Mutating a minibinder against the methyltransferase RlmJ

The target is 23S rRNA (adenine(2030)-N(6))-methyltransferase RlmJ from Pseudomonadota.

Target sequence: MVERLGLYPGSPAIAAASLRANDRLIACERHPEDAATLKRNFVGVANVAVHERDGFTALRAFLPPPEKRALVLIDPPFEATDEFATLAKSLIGAFEKFKSGVYVVWYPVKHRAPARAFFETIALSKIRDVINVEFLLRPPVDPTRLNGCGLMIVNPPYGFEAAALPILNALSNIFGEPGGAAQIERLVDE

Starting binder sequence: GDIIIIVNHSPPPDEEVAEFLERVREVVEEILEERGDPDDNFSDRVAILAALKLAKGAFYLRRRR

Computed backbone of the complex, before any changes:
């Protein structure tokens, strides 16, 4: 347990635990101190590269990758009012460079209007085969609270929904409050 | 091989979150193991990472005032 705490510093550590010997990971961290911490945590790990860069600029530089299969995990900070618009623009741009990538985008739910506008922007784009995996801890009626979160997944792999559904049910059992919900919905058909 | 690219803007988990995520990973691996051999299955790896990201988010939602 203690050793895992020292090696488990967020999304890059989670991803690194899933790598096979011939896989690789690129992690982009904008903040110098966080990037330095990530680099220290992955010293001696040959298939992990950490870059101190703006992640959206980095996507333009790293896509398309030489690998045939890629997972692109986008974990935006959501500290400003226009971040959904910036996220949509970045996702559409990434997809144009690499149409076969699996894109997993985290988003918060305080109330539904900003997320719905984001969904509509993606649905009106050229992006196809999109699902949303949402977890509402409680009804999203108080817009001053963070009431849930979700993942938008572009090009979900075959079998993903079947694998994800029991996991989502387990999360609902652990965290759910009265009036909460968990669901997988298809936003855009193939 | 495969590549994973992360645009990371969240801080590393503290001890409580890390312990929770380890429990979630164990449950997820058990579920996927019952479905066959997931070691070479890209979809199972995506499901694991998605689940852990969602679980981390849900944990922090619970902690907020």
């Amino acid at each position: 347990m203690v050793e895992r705490l020292g090696l488990y510093p967020g999304s890059p550590a989670i991803a690194a635990a899933s790598l096979r010997a011939n896989d690789r990971l690129i992690a982009c961290e904008r903040h110098p101190e966080d990037a330095a911490t990530l680099k220290r945590n992955f010293v001696g790990v040959a298939n992990v590269a950490v870059h101190e860069r703006d992640g959206f600029t980095a996507l333009r530089a790293f896509l398309p990758p030489p690998e045939k299969r890629a997972l692109v995990l986008i974990d935006p900070p959501f500290e400003a009012t226009d971040e959904f618009a910036t996220l949509a623009k970045s996702l559409i741009g990434a997809f144009e460079k690499f149409k076969s990538g699996v894109y997993v985008v985290w988003y918060p739910v305080k109330h539904r209007a900003p997320a719905r506008a984001f969904f509509e922007t993606i649905a009106l784009s050229k992006i196809r085969d999109v699902i949303n995996v949402e977890f509402l801890l409680r009804p999203p009626v108080d817009p001053t609270r963070l009431n849930g979160c979700g993942l938008m997944i572009v090009n979900p792999p075959y079998g993903f929904e079947a694998a994800a559904l029991p996991i989502l049910n387990a999360l609902s059992n652990i965290f759910g409050e009265p009036g909460g919900a968990a669901q997988i919905e298809r936003l855009v058909d193939e | 091989g495969d590549i994973i690219i992360i645009v990371n803007h969240s801080p590393p988990p503290d001890e409580e979150v890390a312990e929770f995520l380890e429990r979630v990973r164990e449950v997820v691996e058990e579920i996927l193991e019952e479905r066959g051999d997931p070691d070479d299955n890209f979809s199972d790896r995506v499901a694991i990472l998605a689940a852990l990201k969602l679980a981390k988010g849900a944990f922090y939602l619970r902690r907020r005032r």

All structures and binding outcomes here are computed predictions, not measurements.

1. With E19K/F42H/L54K, is binding to the target tightened or loosened? Result: Greatly loosened, by the look of the prediction. In the starting binder's second helix, Phe42 lies against target Arg69, Leu71, Val102 and Pro157, and Leu54 against target Cys149, Gly150 and Leu151. First-helix Glu19 only brushes target Leu5. The variant has no reliable bound structure, perhaps because polar groups replace two hydrophobic anchors.

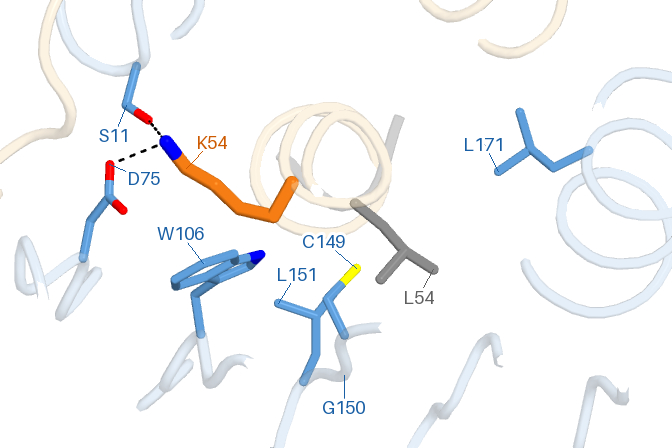
L54K near target Cys149, Gly150 and Leu151, with the old side chain gray, the new one orange and target residues blue. These views use one predicted model apiece and draw its polar contacts as dashes; a bond that most other predictions lack is treated as absent in the text.

2. Tighter or looser binding after R45E/A50E/L52Y? Result: Looser, as modelled. Binder Arg45 forms a salt bridge with target Asp23, whereas Glu45 faces it with a like charge. Glu50 brings a carboxylate against the target's hydrophobic Leu151 and Phe160. These mismatches may outweigh Tyr52's added reach beyond target Ile14 to Gly10 and Ser11. The starting binder remains the working design.

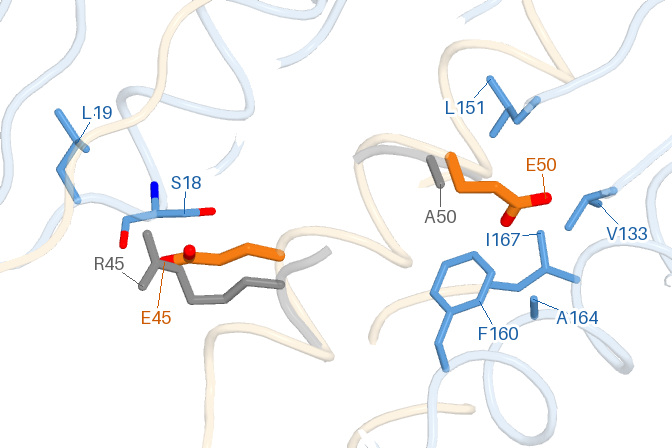
R45E/A50E with target Ser18, Leu151 and Phe160.

3. What would you expect L52K/L54D/F59D to do to binding, if anything? Result: It is predicted to weaken it sharply. These second-helix residues originally cover target Ile14, the Cys149 to Leu151 stretch and Phe175, respectively. No dependable complex emerges, plausibly because burying charges on such nonpolar surfaces costs them their water.

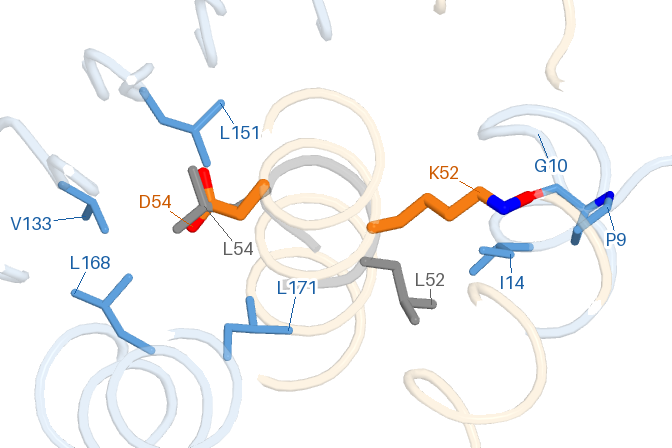
L52K/L54D with target Ile14, Leu151 and Leu171.

4. Does I4V/N41P help or hurt? Result: It helps predicted binding, and becomes the working design. In the binder's strand, Val4 keeps isoleucine's backbone hydrogen bonds to target Arg24 and Ile26 and its contact with Leu25 and Leu71, but gives up Ala15 and Leu19. Binder Pro41 meets target Arg20, where asparagine had no steady partner. Proline may also steady the start of the second helix, though neither mutation is tested alone.

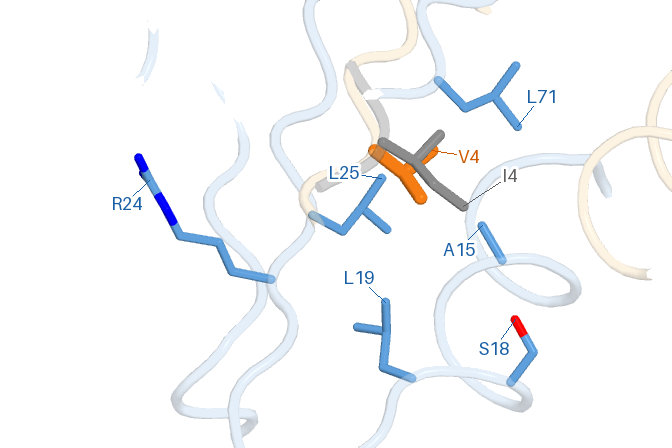
I4V among target Ala15, Leu19, Leu25 and Leu71.

5. With A58L, is binding tightened or loosened? Result: Tightened, going by the model, and Leu58 joins the working design. Binder Ala58 touches target Phe135 and Phe175; leucine keeps both and extends to Leu137 and Cys149. This lone mutation earns the credit, probably by filling hydrophobic space that a methyl group leaves empty.

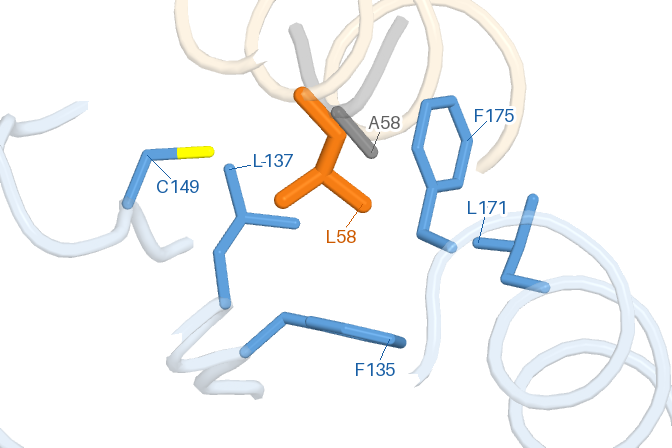
A58L with target Phe135, Leu137, Cys149 and Phe175.

6. Tighter or looser binding after I5T/E19Q/L54H? Result: Much looser, in the prediction. Binder Ile5 pairs with the backbone of target Leu71 and Leu73 and rests on Val72; Thr5 holds none of these. His54 gains a hydrogen bond to the backbone of target Val133 but loses leucine's contact with Leu171. Binder position 19 has no steady partner either way, so suspicion falls on the other two.

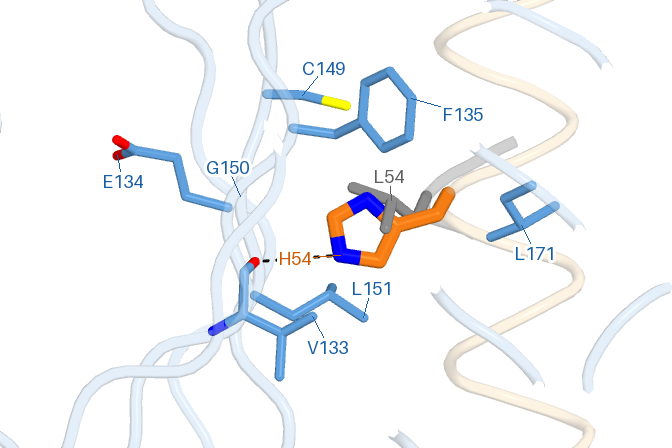
L54H with target Val133, Cys149 and Leu171.

7. What, if anything, should I31V/F42E/L54A do to the strength of binding? Result: Weaken it greatly, the model suggests. First-helix Val31 keeps isoleucine's partners, target Pro166 and Ile167. Glu42, however, abandons the ring's site on target Ala70, Leu71 and Val102, and Ala54 touches only target Leu151 instead of Cys149 and Leu171. Lost hydrophobic burial is the likely cost.

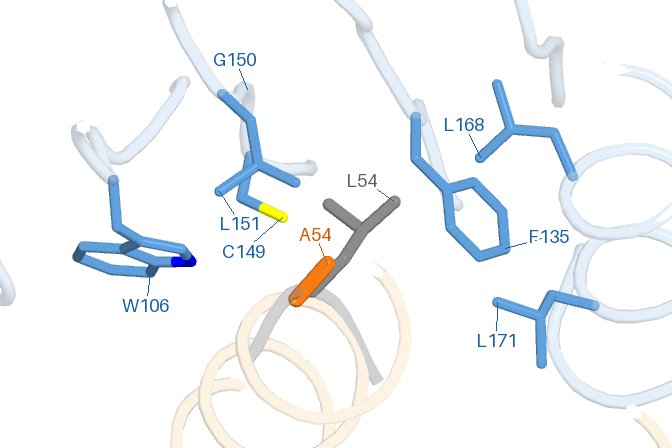
L54A with target Cys149, Leu151 and Leu171.

8. Does D2N/P41T/S43W help or hurt? Result: It hurts predicted binding badly. At the start of the binder's strand, Asn2 keeps hydrogen bonds but forfeits aspartate's salt bridges to target Arg20 and Arg69. Thr41 only grazes target Arg20. Trp43, far bulkier than serine, settles on target Arg69, Val102 and Pro157 while binder Phe42 loses Leu71 and Val102, suggesting that one ring crowds out the other.

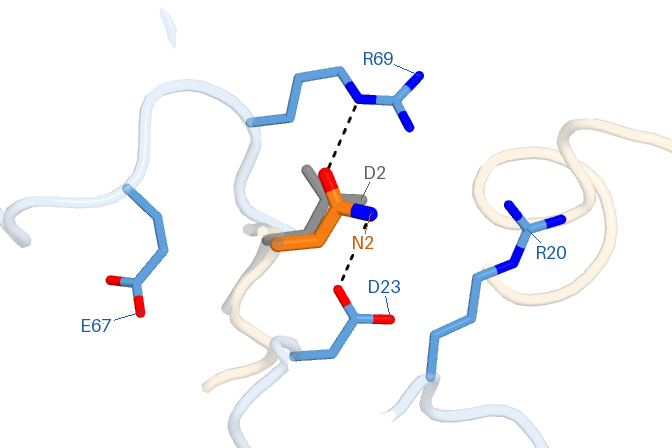
D2N near target Arg20, Asp23 and Arg69.

9. With F42V/A51I, is binding tightened or loosened? Result: Markedly loosened, as computed. Binder Val42 scarcely reaches target Arg69 and leaves the rest of phenylalanine's site, while Ile51 meets only target Ile167, as alanine does. Position 42 seems to need size as well as hydrophobicity, although Ile51 may share the blame.

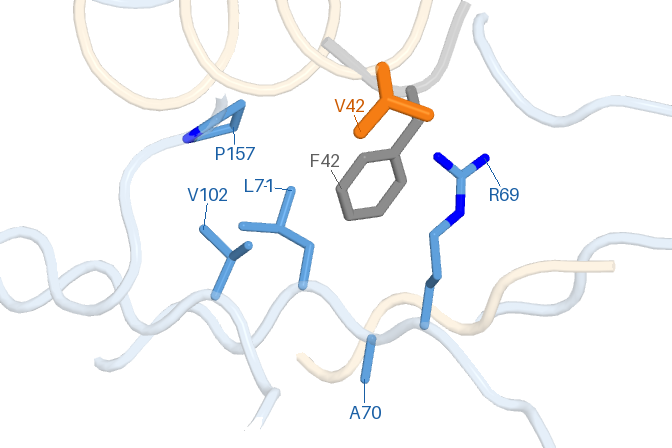
F42V with target Arg69, Leu71 and Val102.

10. Tighter or looser binding after I6V/H9R/L61I? Result: Tighter, by prediction, making this the working design. Binder Val6 keeps its strand pairing with target Ile26 and Cys28 but loses Leu25. In the following loop, Arg9 retains target Pro77 while dropping histidine's contacts with Arg30 and Asp75, and binder Ser10 switches its hydrogen bonding from target Asp75 to Glu29. Second-helix Ile61 adds target Leu137 to leucine's partners. These trades single out no cause.

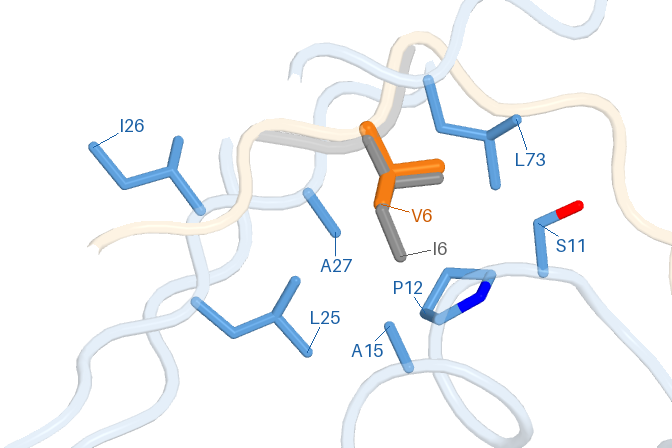
I6V with target Ser11, Pro12, Leu25 and Leu73.

11. What would you expect of V6L/R9W/L58W? Result: Weaker binding is predicted, and the working design stands. Binder Leu6 trades target Ser11 for Leu25 and Ala27, while Trp9 leaves target Pro77 for Ser11, Pro12 and Leu73, which Val6 had covered. Trp58 gives up target Cys149 and reaches Glu177. The larger side chains may fit these sites less comfortably.

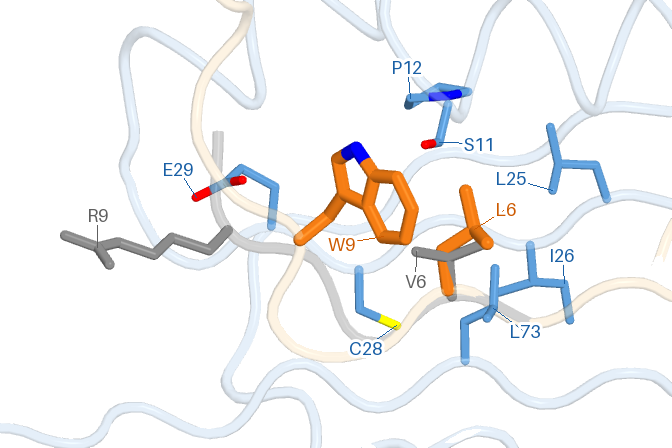
V6L/R9W with target Ser11, Pro12, Leu25 and Leu73.

12. Does I3V/R25K help or hurt? Result: Neither, in the model, so it is not kept. Binder Val3 preserves isoleucine's backbone bonds to target Arg69 and Leu71 and its contacts with Arg24, Ile26, Pro65, Glu67 and Ala70. First-helix Lys25 touches target Ala17, where arginine skimmed Met1. Both swaps conserve the chemistry and appear tolerated.

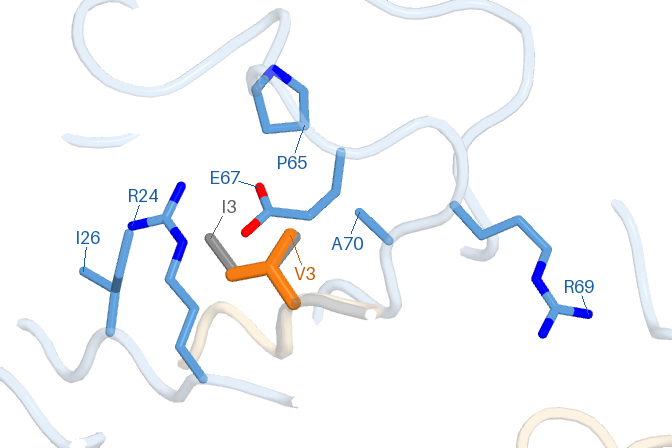
I3V with target Arg24, Ile26, Pro65 and Ala70.

13. With N8G/A47T/A51S, is binding tightened or loosened? Result: Tightened, the prediction indicates, and this becomes the working design. At the end of the binder's strand, Gly8 keeps the backbone bond to target Cys28 but sheds asparagine's contacts with Pro12 and Glu29. Binder Arg9 gains a hydrogen bond to target His31, perhaps because glycine frees the loop. In the second helix, Thr47 stays on target Phe160 and Ser51 remains marginal, so the contacts explain the gain only partly.

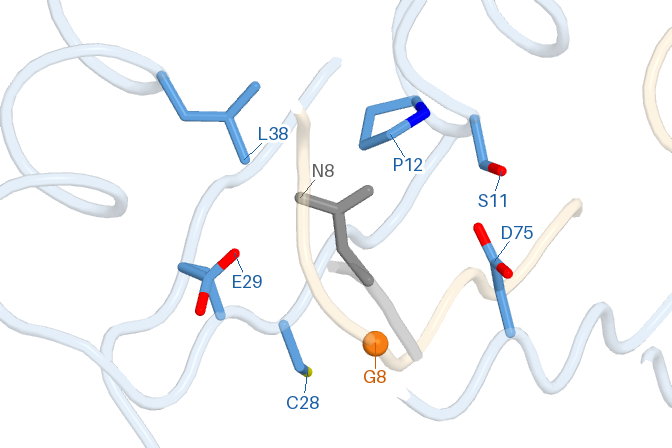
N8G with target Pro12, Cys28 and Glu29.

14. Tighter or looser binding after F42Q/S51V/G57R? Result: Looser, as modelled, so it is set aside. Binder Gln42 hydrogen-bonds to the backbone of target Ala70 but leaves Leu71 and Val102. Val51 sits more firmly on target Ile167, and Arg57, replacing a barely engaged glycine, contacts target Trp106 and forms a salt bridge with Asp75. These additions apparently cannot repay the missing ring.

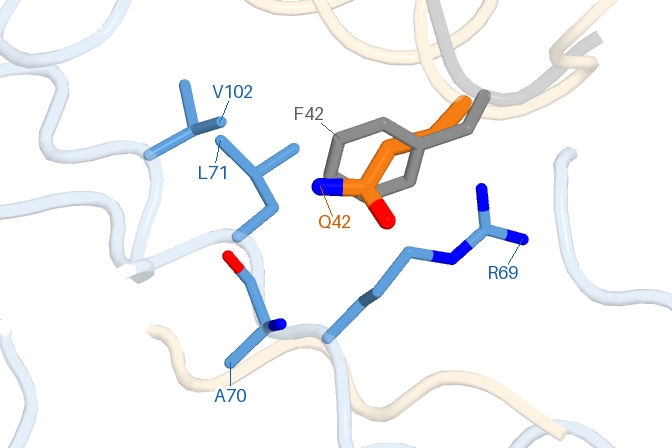
F42Q with target Arg69, Ala70, Leu71 and Val102.

15. What should G8Q/L58M/Y60I do to binding, if anything? Result: Weaken it, according to the model, leaving the working design unchanged. Binder Gln8 adds contact with target Pro12 and Asp75, but neighbouring Arg9 loses its hydrogen bond to target His31. Met58 keeps leucine's partners and adds target Gly148, while Ile60 loses tyrosine's faint touch on target Pro9. Restoring a side chain at position 8 may disturb the loop, though the cause is not isolated.

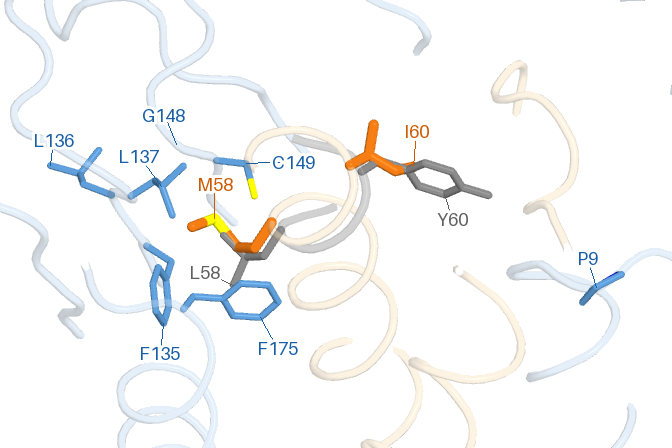
L58M/Y60I with target Pro9, Phe135, Cys149 and Phe175.

16. Does I3V/P13M/K56Q help or hurt? Result: Neither, as far as the prediction shows, and it is not adopted. Binder Val3 again matches isoleucine's contacts. Loop residue Met13 only skims target Tyr8, where proline rested. Second-helix Gln56 exchanges lysine's salt bridge to target Asp75 and hydrogen bonds to Pro9 and Ser11 for contact with Ile14, so those polar links may be dispensable.

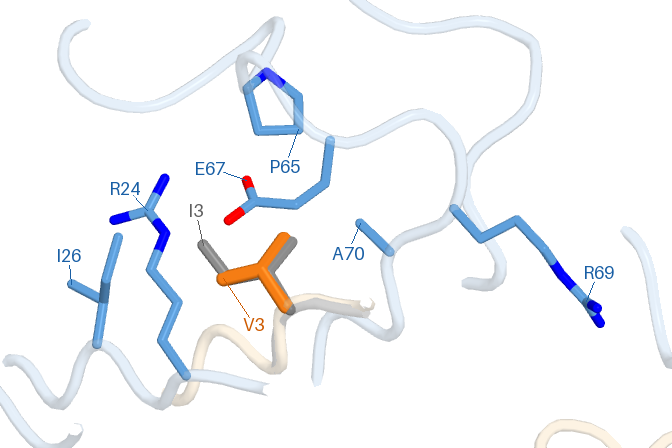
I3V beside target Ile26, Glu67 and Ala70.

The best design is variant 13, which carries I4V/I6V/N8G/H9R/N41P/A47T/A51S/A58L/L61I and is predicted to bind far better than the start, with a confidently modelled interface.

Final binder sequence: GDIVIVVGRSPPPDEEVAEFLERVREVVEEILEERGDPDDPFSDRVTILASLKLAKGLFYIRRRR

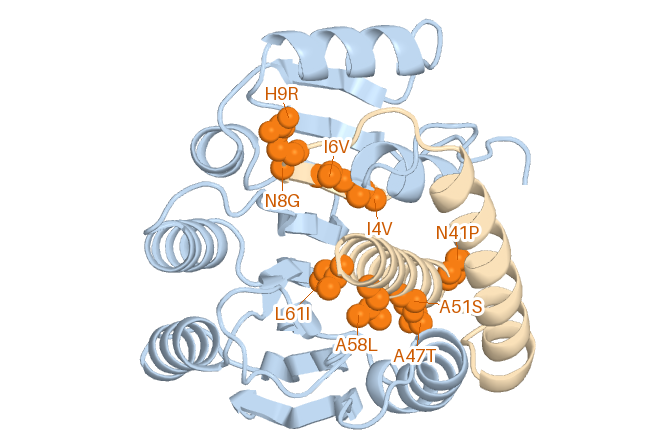
The whole final complex, with the target pale blue, the binder pale orange and side chains that differ from the start as orange spheres.

The predictions favor a binder strand that pairs with target Arg24 to Cys28 on one side and Arg69 to Asp75 on the other, with valine or isoleucine at positions 3 to 7 and glycine at 8. In the second helix they favor hydrophobic anchors: Phe42 on target Leu71 and Val102, Leu54 on target Cys149, Leu151 and Leu171, and Leu58 between target Phe135 and Phe175. Only Leu58 is supported by a single mutation, but every variant replacing Phe42 or Leu54 fares worse.

The favored charges complement the target's: binder Asp2 by target Arg69, binder Arg45 by target Asp23, and binder Arg9 among target Glu29, Asp34 and Glu79. The predictions argue against polar or undersized residues at the anchors, charges on nonpolar patches, and extra bulk around binder positions 6 to 9 or beside Phe42.